# Nanobody variants against ArsC1

The target is the arsenate-mycothiol transferase ArsC1, possibly a single domain of it.

Target sequence: MPDRAPHVVFVCARNGGKSQLAAALMRHDGGGAVAVSSAGTDPGTDLNALAVASLAELGIDVGDERPKPLTDDMVRAADLVVVLGAEAHVDGDRGVVVETWFTDEPSERGIDGMERMRLVRDDIRARVGELRGRLGGAA

Starting nanobody sequence: QLQLVESGGGLVQAGGSLRLSCTASGSIAYMGWFRQGPGKEREFVAVIFWESGNTYYVDSVKGRFTISRDNAKNTLYLQMNSLKSEDTAVYYCAAAEESDEDDSYWGKGTRVTVSS

Numbering is sequential along each chain and follows no antibody scheme. The site on the target centers on a loop, G44 to N48, that leads into a helix carrying nonpolar A49, L50 and A53. Flanking these are target R14 and a second loop and helix spanning D112 to R118.

Nothing here is measured: all structures and outcomes are computed predictions. Each step changes the template, the best design so far, and is compared with it.

## The central loop and helix

Step 1 is D103E. Binder D103 forms a salt bridge with target R14, rests against G44 and T45, and hydrogen-bonds to T45 and D46. Under this change, the interface is predicted to become weaker. The variant has no reliable pose; the longer side chain may fit these contacts poorly in this template.

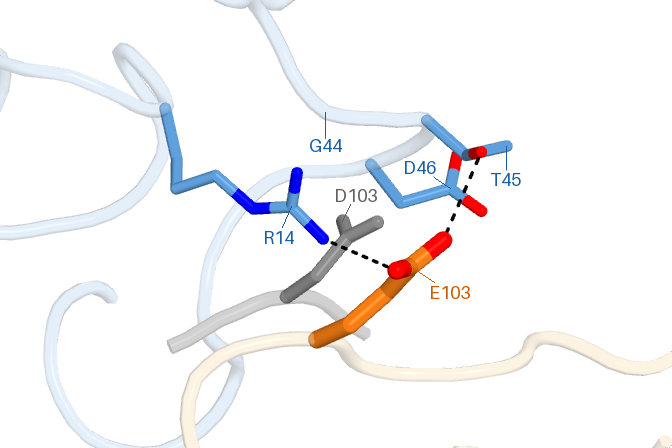
Binder D103E, with the old side chain gray, the new one orange, and target R14, G44, T45 and D46 blue. In every panel, a dashed line is a polar contact in that particular model; the description keeps to bonds found in a majority of the models.

Step 2 combines V47F and S104W. Binder V47 touches target L50, while binder S104 lies against target N48 and hydrogen-bonds to the L47 and A49 backbone. In simulations of the complex, the variant is predicted to bind less favorably than the template. Its placement is uncertain, and either aromatic ring could crowd the interface.

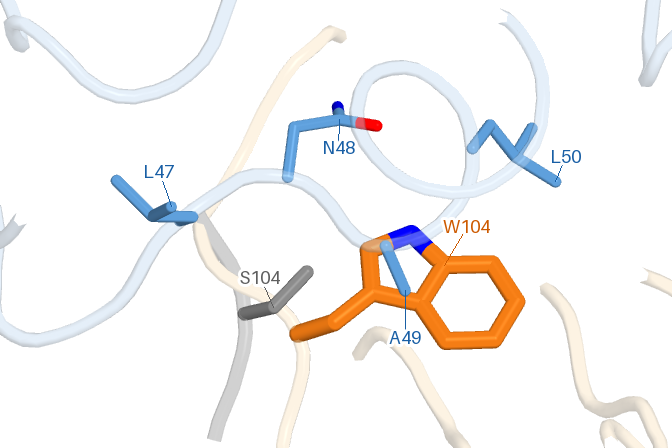
Binder S104W beside target L47, N48, A49 and L50.

Step 3 pairs D102W with S104M. Binder D102 only grazes target R14 and N48, and binder S104 holds the target backbone on either side of N48. The pair is annotated as reducing predicted affinity. No dependable pose emerges, so added bulk and lost polar groups are both possible causes.

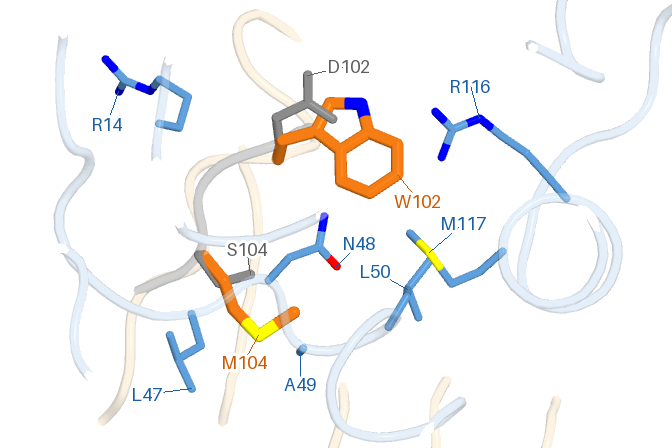
Binder D102W and S104M, overlaid on the template's pose, near target R14, N48, A49 and R116.

Step 4 makes Y30N and Y56L. Binder Y30 hydrogen-bonds to target N48 and touches L50, and binder Y56 meets target M114. As modeled, the pair appears to impair binding. The new contacts are unresolved, though removing two rings plausibly costs packing surface.

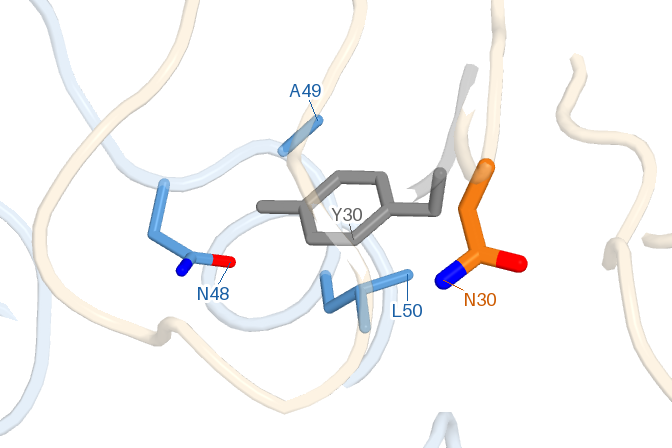
Binder Y30N beside target N48, A49 and L50.

## The flanks at target M114 and R14

Step 5 is F49E. Binder F49 sits against target L50 and G113. The change is predicted to help binding greatly, and it enters the template. Binder E49 still touches target G113 and adds a hydrogen bond to the M114 backbone. A carboxylate probably suits this spot because backbone NH groups at the start of a helix often lack partners. Elsewhere, binder F44 reaches target A56 and binder D102 engages target R14 and G17, while binder D100 loses its salt bridge to that arginine.

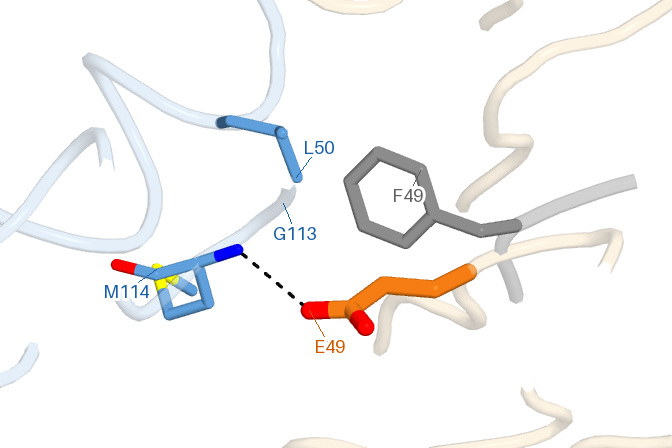
Binder F49E with target L50, G113 and M114.

Step 6 applies D103E to this template, where binder D103 pairs with target R14 and hydrogen-bonds to the T45 backbone. What the change does to predicted binding is strengthen it, and it is carried forward. Binder E103 keeps the salt bridge, while binder D102 trades its contacts with target R14 and G17 for a hydrogen bond to N48 and a salt bridge to R116. The extra length may let the binder loop settle differently. The contrast with step 1 shows how a change can depend on its background.

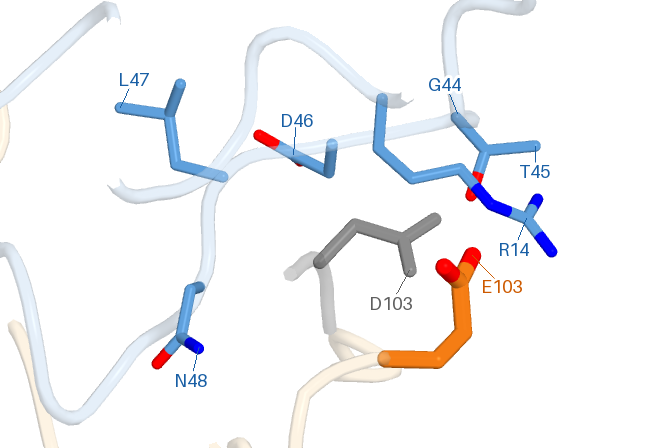
Binder D103E with target R14 and the loop from G44 to N48.

## Around target N48, A49 and L50

Step 7 is S104L. Binder S104 now nestles against target N48 and A49, hydrogen-bonding to the A49 backbone. Under this change, the interface is expected to become much weaker. The variant cannot be placed reliably; leucine has no hydroxyl and is probably too large.

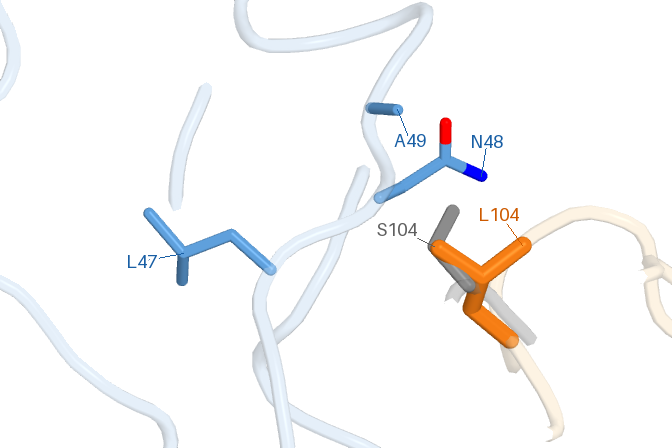
Binder S104L beside target L47, N48 and A49.

Step 8 combines Y56N and S104I. Binder Y56 leans on target M114 and R118, and binder S104 on target N48 and A49. The simulated variant is predicted to bind far less favorably than the template. Its pose is unsettled. Isoleucine may share leucine's difficulty, but the two changes cannot be separated.

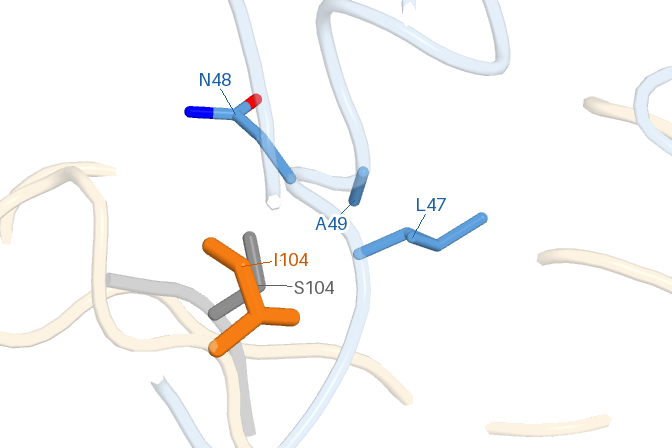
Binder S104I beside target L47, N48 and A49.

Step 9 is Y30V. In this template, binder Y30 covers target A49 and L50. The computed annotation is strongly affinity-reducing. Binder V30 touches target L50 and G113 but not A49. Binder A96 replaces binder V47 against target L50, and binder D102 loses a hydrogen bond to target N48. Valine seems too small to preserve the packing that the ring supports.

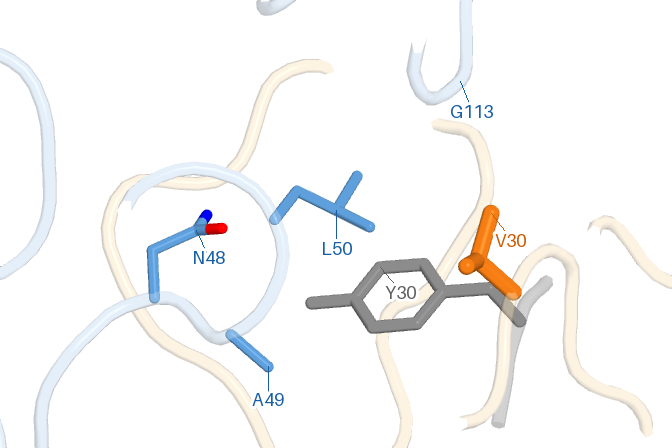
Binder Y30V with target N48, A49, L50 and G113.

Step 10 is S104V, replacing the binder serine that hydrogen-bonds to the backbone of target A49. As modeled, it appears to impair binding severely. Binder V104 touches target D46, L47 and N48 and makes a backbone hydrogen bond to T45, but the bond to A49 is gone. So are the salt bridges from binder R42 to target D46 and from binder D102 to target R116. Even a small branched group apparently shifts the fit.

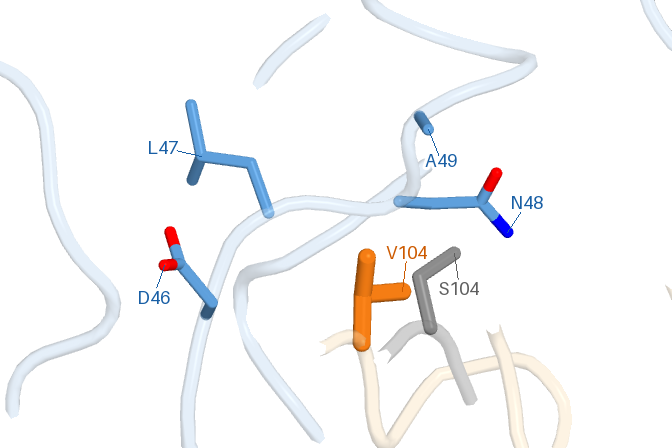
Binder S104V with target D46, L47, N48 and A49.

Step 11 pairs Y56K with D102N. Binder Y56 contacts target M114 and R118, while binder D102 hydrogen-bonds to target N48 and forms a salt bridge with R116. The pair is predicted to hurt binding badly. No trustworthy pose results. Adding a positive charge and removing a negative one near target arginines could each contribute.

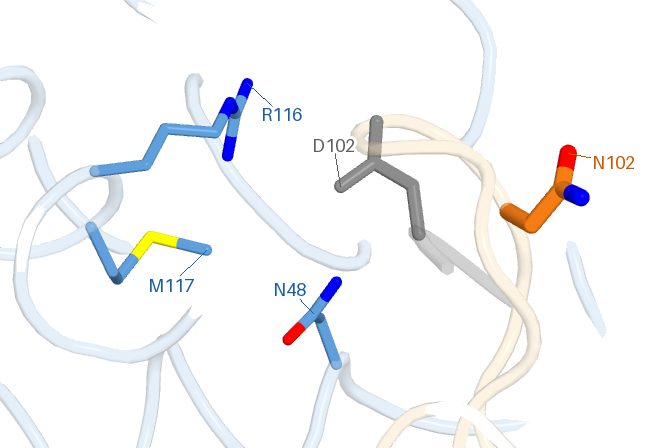
Binder D102N near target N48, R116 and M117.

Step 12 is S104Q, at the binder serine lying against target N48 and A49. What it does to modeled binding is weaken it sharply. Binder Q104 does hydrogen-bond to the backbone of target L47 and A49, but binder W106 loses its own bond to target L47. Binder Y56 also leaves target R118, and binder D102 loses its salt bridge to target R116. Polarity alone seems insufficient, as the longer side chain probably displaces other contacts.

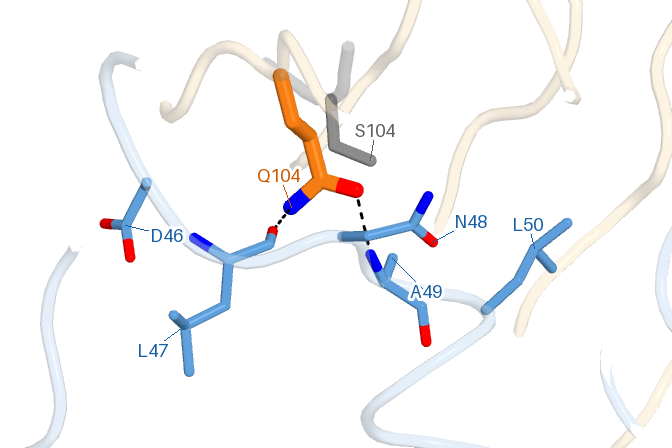
Binder S104Q along target residues D46 to L50.

## The surface around target L50 and G113, and its periphery

Step 13 makes W50V and E97T. Neither binder residue has a lasting contact with the target. Under these changes, the interface is predicted to become much weaker. The replacements make no lasting contact either, so contacts do not explain the result. One or both originals may support the binder's loop shapes.

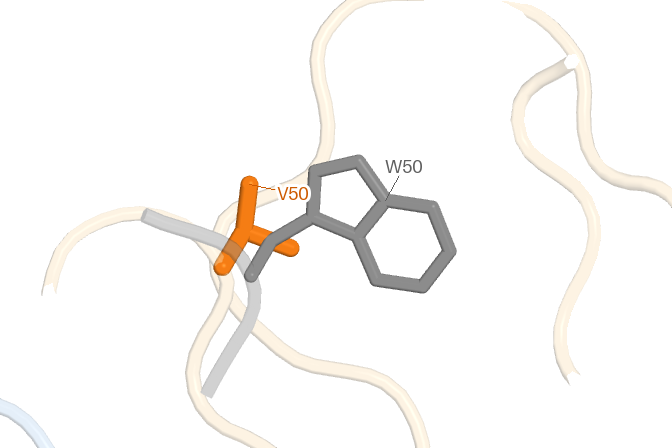
Binder W50V, with no target residue close enough to draw.

Step 14 is E49L. Binder E49 hydrogen-bonds to the backbone of target M114. In simulations, the variant is predicted to bind far less favorably than the template. Binder L49 touches target G113 but cannot make that bond, and binder D102 loses a hydrogen bond to target N48. With both leucine and phenylalanine trailing glutamate, the position likely needs a hydrogen-bond acceptor more than nonpolar surface.

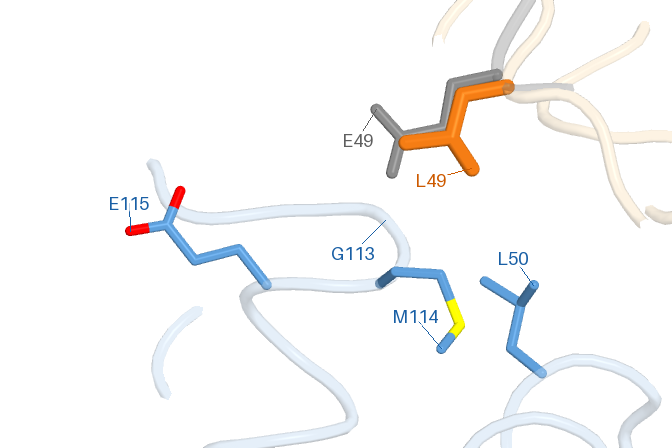
Binder E49L with target L50, G113, M114 and E115.

Step 15 combines V47I and S99Y. Binder V47 touches target L50, and binder S99 has no persistent target contact. The pair is annotated as enhancing predicted affinity, and both changes join the template. Binder I47 stays on target L50, while binder Y99 lies across target L50, D112 and G113 and makes a backbone hydrogen bond to R116. Binder D102 gives up its salt bridge to target R116 and settles against R14. The ring may help by spanning two parts of the site, although neither change is tested alone.

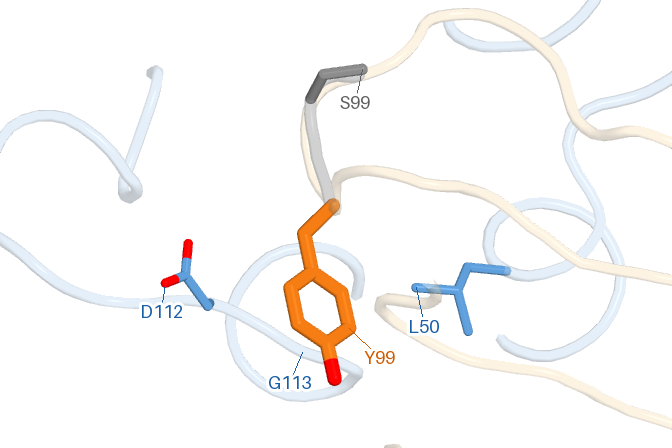
Binder S99Y with target L50, D112 and G113.

Step 16 makes Y99S and E103R. Binder Y99 contacts target L50, D112, G113 and R116, and binder E103 engages target R14 and the T45 backbone. As modeled, the pair appears to impair binding. Binder S99 makes no stable contact, and binder R103 only brushes target R14, which pairs with binder D100 instead. Lost ring packing and repulsion between arginines are both plausible reasons.

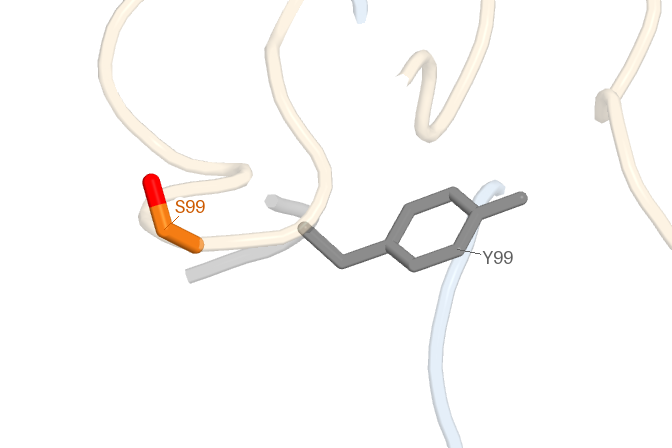
Binder Y99S, with no target residue close enough to draw.

Step 17 pairs I47T with Y56L. Binder I47 rests on target L50, and binder Y56 on target M114. The pair is predicted to hurt binding. Both contacts persist, and binder L56 also reaches target E57, so the contacts offer no clear explanation. The smaller side chains may simply pack less well.

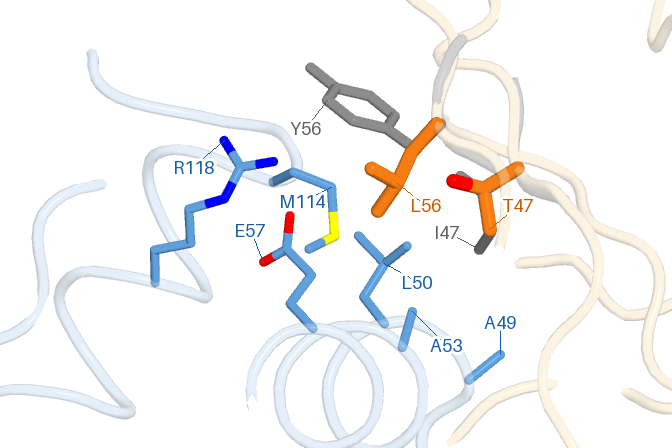
Binder I47T and Y56L near target L50, A53, E57, M114 and R118.

## The whole interface

The best design comes from step 15 and carries V47I, F49E, S99Y and D103E. It is predicted to bind far better than the start, with a confidently modeled interface.

Final sequence: QLQLVESGGGLVQAGGSLRLSCTASGSIAYMGWFRQGPGKEREFVAIIEWESGNTYYVDSVKGRFTISRDNAKNTLYLQMNSLKSEDTAVYYCAAAEEYDEDESYWGKGTRVTVSS

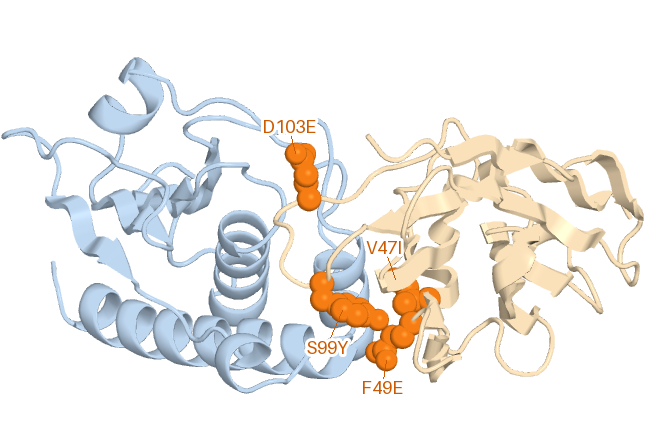
The final complex, with the target pale blue, the binder pale orange, and side chains that differ from the start as orange spheres.

Along the target's central loop, the predictions favor a small, polar serine at binder position 104, with binder W106 also holding the target backbone. The adjoining target helix suits aromatic and nonpolar side chains: binder Y30, I47 and Y99 gather around target L50, while binder F34 and F44 cover neighboring turns.

On the flanks, the predictions favor glutamate at binder position 49 for the backbone of target M114, and an acid at binder position 103 for target R14, preferably glutamate once binder E49 is present.

They argue against enlarging binder S104, shrinking Y30 or making position 49 nonpolar. Positive charge near the target's arginines also looks unfavorable, as does replacing binder W50, Y56, E97 or D102, though that evidence comes only from paired changes.